# A minibinder against the helices and strand of a RES domain protein

A histidine, its ring able both to hydrogen-bond and to lie flat against nonpolar side chains, was the most distinctive residue of this site. It sat in a helix, among alanines and leucines, on a RES domain-containing protein from Alphaproteobacteria. The sequence used may be a single domain of that protein. All structures and binding effects described here were computed, and none was measured.

Target sequence: MALEQIAVRPDGYRDALEASANGGRWSVPQNSTPGTSVLYTSMQRDGALAEVASYMIELTPLPRSNPLKVSTIALTASRVVRLQMGDLEALGVDRSRYGTRDYFVTQQIGAALEHLGVDGLIARSARYDCDNLMIFTTQHGFDQTLEVVSTEEVEWRDWARRRGMLKGLE

Starting design, a minibinder of 79 residues: MKKKKKEEFFKISDNYYILIIFYLTDDGVTLEAYEVDVDDDDDDVDDEFLRSRARRPKRSVFMSFRAFRVLMSILEANF

The two are predicted to dock like this:
């Protein structure tokens, strides 16, 4: 399966293809035990931007206006699983809490999928009306492509303001 | 209480396998995954060989019996 995906990194990342170190919805962070190594991507540019912006608006103090690095990534994946919201509910995810930061169940699903040799997970974004693709980097094969095709910069506060995400925060 | 295990070997590529060990507990299933690297020159790759080359597990993952059955059913439908 060959795909083009969008990854967004805060300024200061050196490599757009680097897996998240601090964990996420589908990835247990690295601590005293190994975490789940996931590269987060989105099927849509605004979906990737919404994921990062929704994180940044929760920070105190609100991060300064700075450019986000938006990368288009060409990749192939061979063992891809799509989990629809109904599948996630059957696995124990509470749909009404999917947009919260309570990641316990989804992190267990991500860890199990990585263990079982899955290299890609497709699931709905909690932040935008699109699908996301999570790449389990430890399971992504040597014969698979993963490369940056293009990069642009987007001013995150300007973008988020146009979407009404900064109401009451500035 | 940790009980009876099942082992499954998944070939990812000619040089890379995953060994999954399933432990049954009172409340569900614990999965332990081991990465197994195989050299190009290895010819007689069997379960004993793969088991002897298994690296430390990355993490134990727990699932209820119901969630495990659902996940395995989804994976079988896709693979």
């Amino acid at each position: 399966m060959a795909l083009e995906q969008i990854a967004v990194r805060p300024d200061g990342y050196r490599d757009a293809l680097e897996a998240s170190a601090n964990g996420g919805r589908w990835s247990v962070p690295q601590n005293s035990t190994p975490g789940t190594s996931v590269l987060y991507t989105s099927m849509q540019r605004d979906g990737a931007l919404a994921e990062v912006a929704s994180y940044m608006i929760e920070l105190t103090p609100l991060p300064r206006s700075n450019p986000l690095k938006v990368s288009t990534i060409a990749l192939t994946a061979s063992r891809v699983v799509r989990l629809q919201m109904g599948d996630l509910e059957a696995l124990g995810v509470d749909r009404s809490r999917y947009g919260t930061r309570d990641y316990f169940v989804t992190q267990q699903i991500g860890a199990a999928l990585e263990h079982l040799g899955v290299d890609g997970l497709i699931a709905r974004s909690a932040r935008y009306d699109c699908d996301n693709l999570m790449i389990f980097t430890t399971q992504h094969g040597f014969d698979q492509t993963l490369e940056v095709v293009s990069t642009e910069e987007v001013e995150w506060r300007d973008w988020a303001r146009r979407r009404g995400m900064l109401k009451g925060l500035e | 209480m940790k009980k009876k295990k099942k082992e499954e070997f998944f070939k990812i590529s000619d040089n890379y396998y995953i060994l999954i060990i399933f432990y049954l507990t009172d409340d569900g299933v614990t999965l332990e995954a081991y990465e197994v690297d195989v050299d190009d020159d290895d010819d007689d790759v069997d379960d004993e060989f793969l088991r002897s080359r298994a690296r430390r597990p990355k993490r134990s993952v727990f699932m209820s019996f119901r969630a495990f059955r659902v996940l395995m059913s989804i994976l079988e439908a896709n693979f």

The histidine was the target's H115. At the start, the binder's I20, L31, A33 and V61, all on strands, gathered around it, while F22 and L31 met the neighboring L116. The binder's second helix laid V70, L71, M72, I74 and L75 across a largely hydrophobic surface that included the target's V81, L83, L91 and L116. A script chose the substitutions, and each mutant was built on the running best and compared with it.

## Beside H115 and along the target's strand

The first mutant changed I to L at position 20 and ranked far worse. I20, on the binder's second strand, had rested against the target's H115, but with leucine the complex could not be modelled reliably. Isoleucine branches at the beta carbon, which suits a strand, whereas leucine branches farther out. That difference in shape may have mattered here.

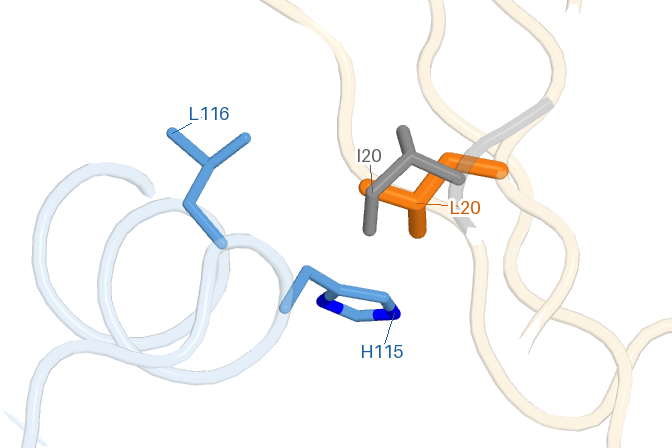
I to L at position 20 beside the target's H115 and L116, with the old side chain gray, the new one orange and target residues blue. Only one of the repeated predictions is pictured each time, with dashes for its possible hydrogen bonds; the text follows the consensus of the predictions, so the two can differ.

With I to M at position 20, the modelled interaction also became much weaker, and no dependable binding arrangement replaced the contact with H115. Methionine is hydrophobic too, but longer and unbranched, so a greasy side chain alone was apparently not enough. The starting design remained the running best.

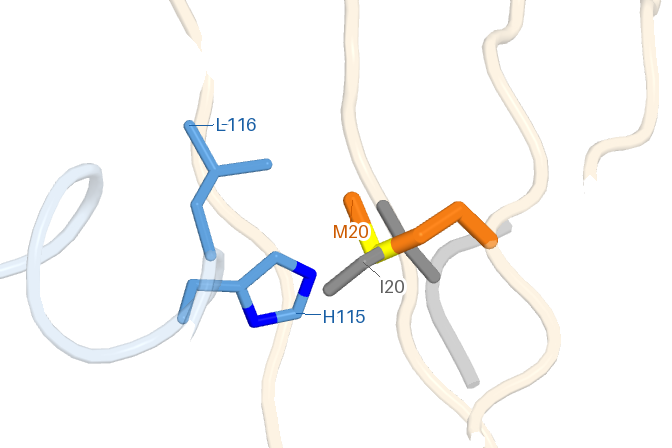
I to M at position 20, shown with the target's H115 and L116.

The next mutant paired P to R at position 57 with N to Q at position 78, and it ranked better. Loop position 57 had no lasting contact with the target before or after. In the second helix, N78 had only grazed the target's V80, whereas Q78 lay against V81 and hydrogen-bonded to the backbone of R82. Glutamine's extra methylene plausibly brought its amide within reach of that strand, although neither substitution was tested alone. Both were carried forward.

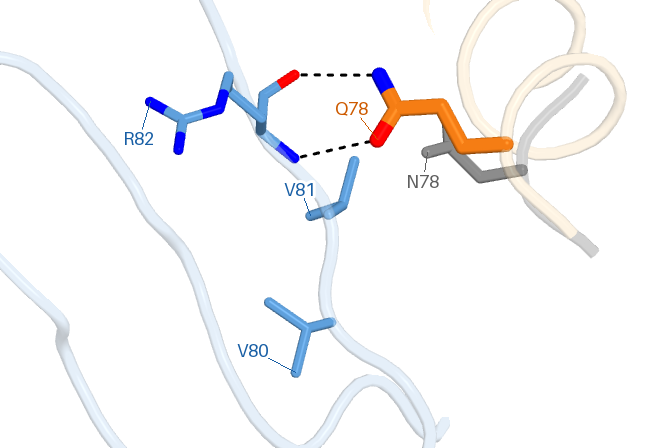
N to Q at position 78, with the target's V80, V81 and R82.

## The binder's second helix and its neighbors

Combining I to L at position 20, F to Q at position 62 and V to D at position 70 greatly weakened the modelled interaction. No credible complex emerged. The binder's F62 had only skimmed the target's Q108, but V70 had nestled against A90 and L91, where a charged aspartate would be costly to bury. Leucine at position 20 had already done badly alone, so the other substitutions could not be judged separately.

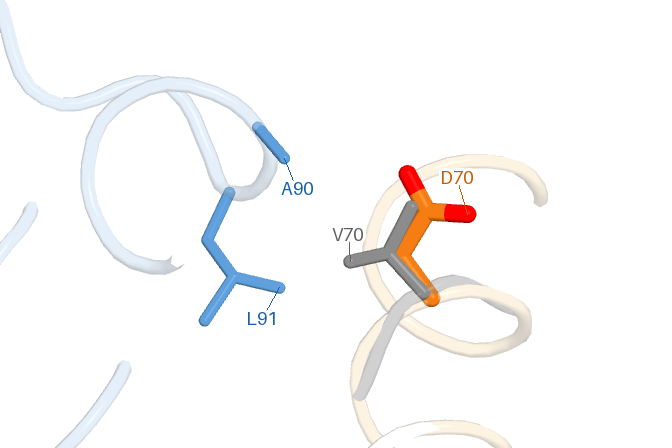
V to D at position 70, facing the target's A90 and L91.

A mutant with L to T at position 75 ranked far worse. From the second helix, L75 had reached the target's V81 and L116, while threonine merely brushed V81 and L113. The binder's M72 picked up contact with L116, without making up the loss. Shorter, more polar and less suited to a helix, threonine probably left this hydrophobic space underfilled.

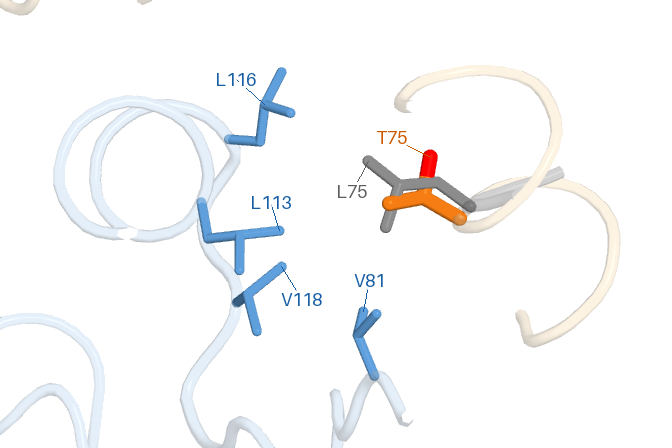
L to T at position 75 among the target's V81, L113, L116 and V118.

F to M at position 62, together with L to M at position 75, likewise made the modelled interaction much weaker. The binder's placement became uncertain, leaving no new contacts to read. Methionine may have fitted between the target's V81 and L116 less well than leucine, though losing the strand's aromatic ring at position 62 could also have been responsible.

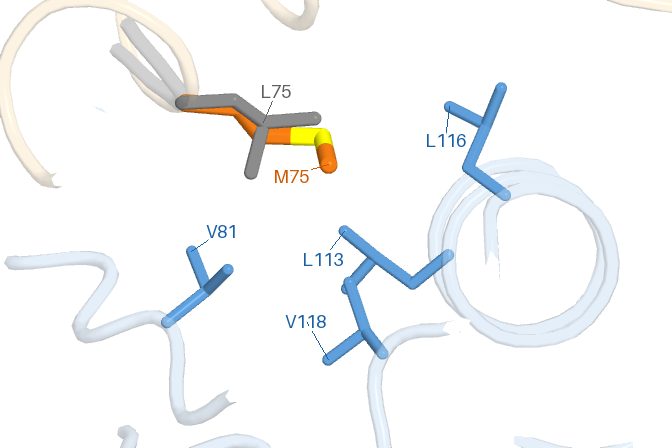
L to M at position 75, with the target's V81, L113, L116 and V118.

The mutant carrying M to Y at position 63 and F to L at position 79 ranked worse. On the fourth strand, M63 had touched the target's A112. Tyrosine instead met V105 and Q108, with hydrogen bonds to Q108 and the backbone of L91. At the binder's tail, F79 had covered the target's R79, V80 and V118, while L79 touched R79 and V81.

The binder's R57 and K58 gained contact with H115, and F62 with Q108. However, L31 lost L116, V61 lost A111, and R59 lost its backbone hydrogen bond to H115. The new bonds may not have repaid the disturbed packing, and neither substitution was kept.

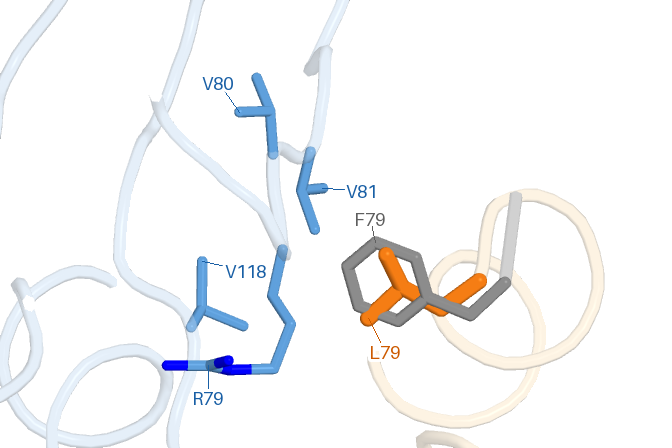
F to L at position 79, near the target's R79, V80, V81 and V118.

## Facing the target's loops and hydrophobic surface

Y to F at position 16, I to V at position 20 and R to G at position 59 together left the ranking about the same. Position 16, on the second strand, stayed at the fringe near the target's T138. The binder's V20 settled against L116, which I20 had by then only grazed, and F10 reached L116 too. In the binder's loop, R59 had hydrogen-bonded to the target's T33, the backbone of P34 and, through its own backbone, H115. Glycine kept only faint contact with P34 and H115.

Those bonds were either dispensable or offset by the other changes. Valine is beta-branched like isoleucine, which fitted the idea that position 20 favored that shape. The running best stayed as it was.

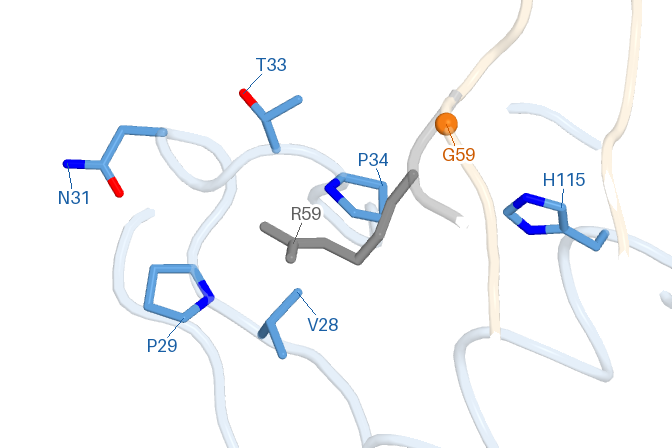
R to G at position 59, with target residues including T33, P34 and H115.

The modelled interaction weakened sharply with R to E at position 59 and Q to V at position 78, and no trustworthy arrangement was found. Since glycine had been tolerated at position 59, losing arginine seemed an incomplete explanation. Glutamate may have been repelled by the target's nearby E114, and valine could not reproduce Q78's side-chain hydrogen bond to the backbone of R82. Either could have contributed.

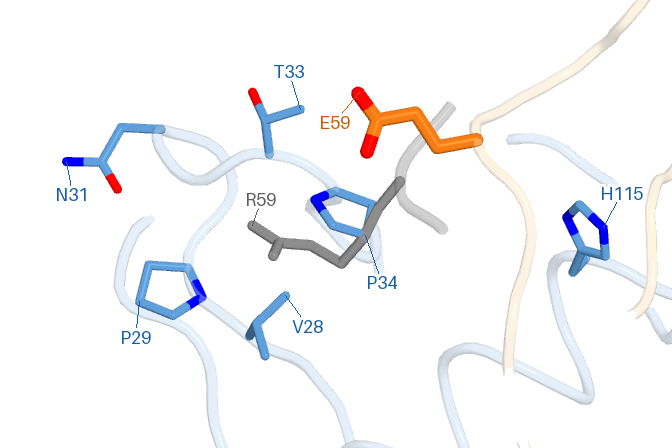
R to E at position 59, near target residues including T33, P34 and H115.

Changing I to W at position 74 produced a mutant that ranked far worse. I74 had fitted against the target's L83 and D87, but with tryptophan the binder had no well-defined place on the target. The large, rigid indole was probably too bulky for the space under the second helix.

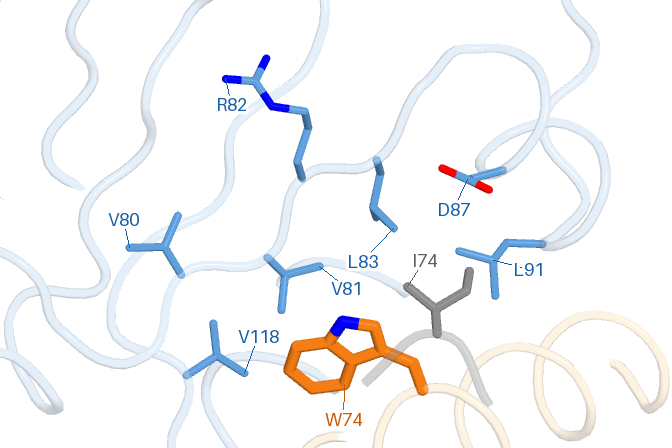
I to W at position 74, with target residues including V81, L83, D87 and L91.

F to L at position 10 made no real difference to the modelled interaction. On the first strand, F10 had held no consistent contact, and leucine only brushed the target's L116 and G117. Elsewhere, the binder's I20 gained contact with L116, K58 with H115 and R59 with T33. These adjustments brought no net benefit, and the substitution was dropped.

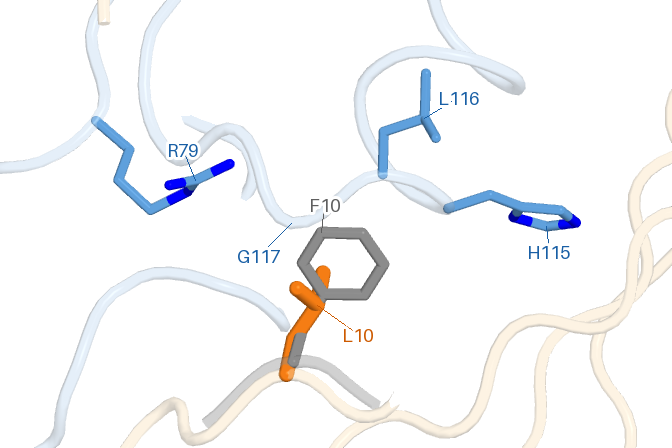
F to L at position 10, with the target's R79, H115, L116 and G117.

## Around Q108 and away from the interface

With A to Q at position 67, the modelled interaction got stronger. From the second helix, alanine had scarcely reached the target's L91. Glutamine hydrogen-bonded to both the backbone of L91 and Q108, and the binder's M72 gained contact with L116. An amide can donate and accept hydrogen bonds, which likely let it bridge these two parts of the target. This mutant became the running best.

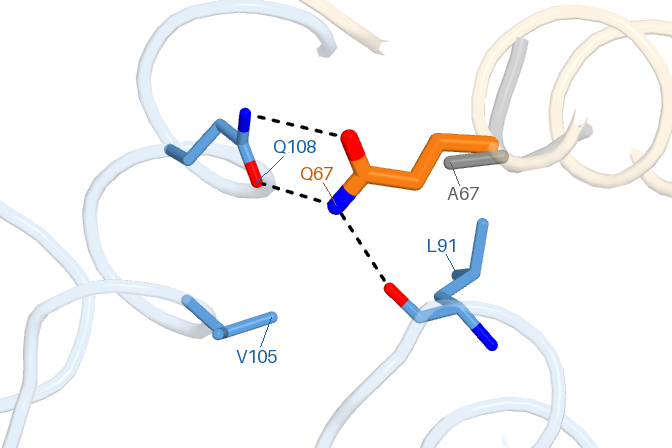
A to Q at position 67, with the target's L91, V105 and Q108.

The following mutant combined V to S at position 61, F to Y at position 62 and Q to L at position 78, and ranked far worse. It yielded no convincing complex. On the fourth strand, V61 had sat against the target's A111, A112 and H115, a patch that small, polar serine would probably cover poorly. Leucine gave up the amide that bonded to R82. F62 had bonded to Q108 through its backbone, which tyrosine could in principle preserve. The individual effects remained unresolved.

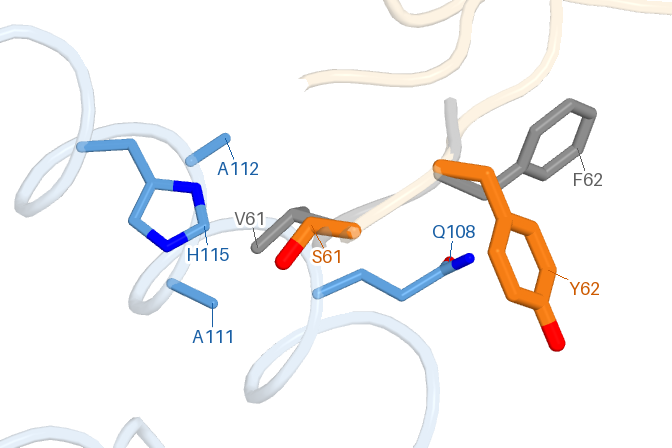
V to S at position 61 and F to Y at position 62, with the target's Q108, A111, A112 and H115.

The ranking was essentially unchanged by F to D at position 49. Neither residue, in the binder's first helix, engaged the target, which probably explained why so drastic a change in chemistry mattered so little. It was not carried forward.

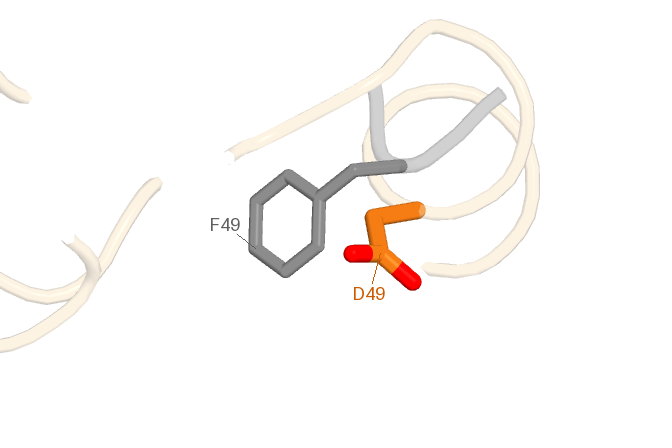
F to D at position 49, with no target residue close enough to be drawn.

## The binder's sheet, from R79 to H115

A mutant with I to L at position 12, Y to A at position 34 and E to R at position 76 ranked far better. The binder shifted on the target. On the first strand, I12 had grazed the target's Q139 and G141, whereas L12 lay against R79 and G117. The binder's S13 now met S78 and R79, and Y16 also met R79, whose long side chain offers a surface for packing. Meanwhile, the binder's I20 and L31 lost H115, and F22 lost L116.

Positions 34 and 76, on the third strand and second helix, had no persistent target contact before or after, but may have helped the shift indirectly. No single substitution could be credited, and all three entered the running best.

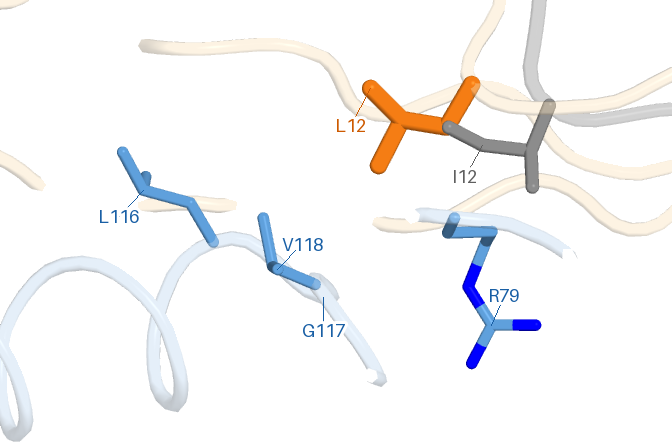
I to L at position 12, with the old binder laid onto the new pose and the target's R79, L116, G117 and V118 drawn.

Y to H at position 16, A to Q at position 33 and S to H at position 60 made the modelled interaction much weaker. A33, on the third strand, had touched the target's H115. Glutamine added hydrogen bonds to that residue and contact with L116. Elsewhere, the binder's L31 regained H115, V61 regained A111, and R59 bonded to the backbone of G35.

Yet H16 lost tyrosine's contact with the target's R79, and H60 lost serine's light touch on H115. The binder's L12 also left G117, and S13 left S78 and R79. Giving up that loop plausibly outweighed the gains, and the mutant was set aside.

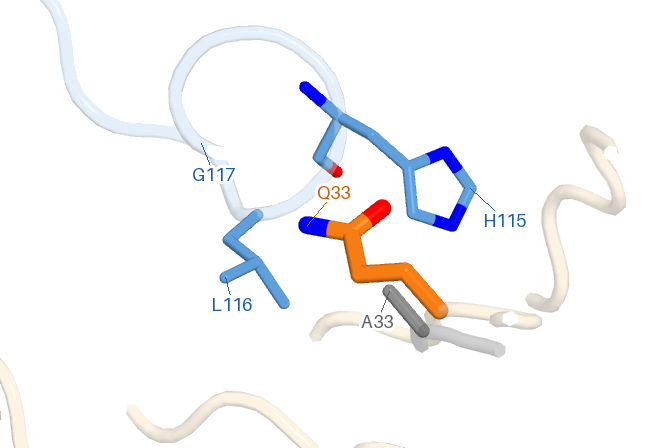
A to Q at position 33, with the target's H115, L116 and G117.

## What the target wants

The best design overall ranked far better than the start and had a confidently predicted interface. It carried L12, A34, R57, Q67, R76 and Q78.

Final sequence: MKKKKKEEFFKLSDNYYILIIFYLTDDGVTLEAAEVDVDDDDDDVDDEFLRSRARRRKRSVFMSFRQFRVLMSILRAQF

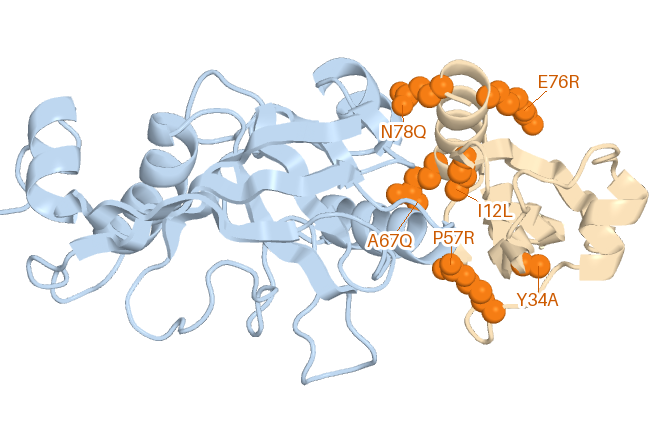
The whole final complex, with the target pale blue, the binder pale orange and side chains that differ from the start as orange spheres.

The predictions favored a compact hydrophobic center. The binder's V70 and I74 covered the target's A90, L91 and L83, A33 and V61 met H115, and I18 and I20 met L116. Position 20 appeared to need beta-branching. Leucine was preferred at position 75, although that was tested before the shift and it was not among the final contacts.

Around this center, the models favored long polar side chains reaching the target's backbone: Q67 to L91, Q78 to R82, R66 to E89 and A90, and R57 to E114 and H115. Only Q67 was tested alone. The binder's R59 ended in a salt bridge with E114, and L12, S13 and Y16 held the loop around the target's R79.

The predictions argued against leucine or methionine at position 20, tryptophan at 74 and threonine at 75. Less certainly, because these came in combinations, they disfavored acids at 59 or 70, serine at 61 and nonpolar replacements for Q78. Mutants that gained hydrogen bonds while losing established packing ranked worse.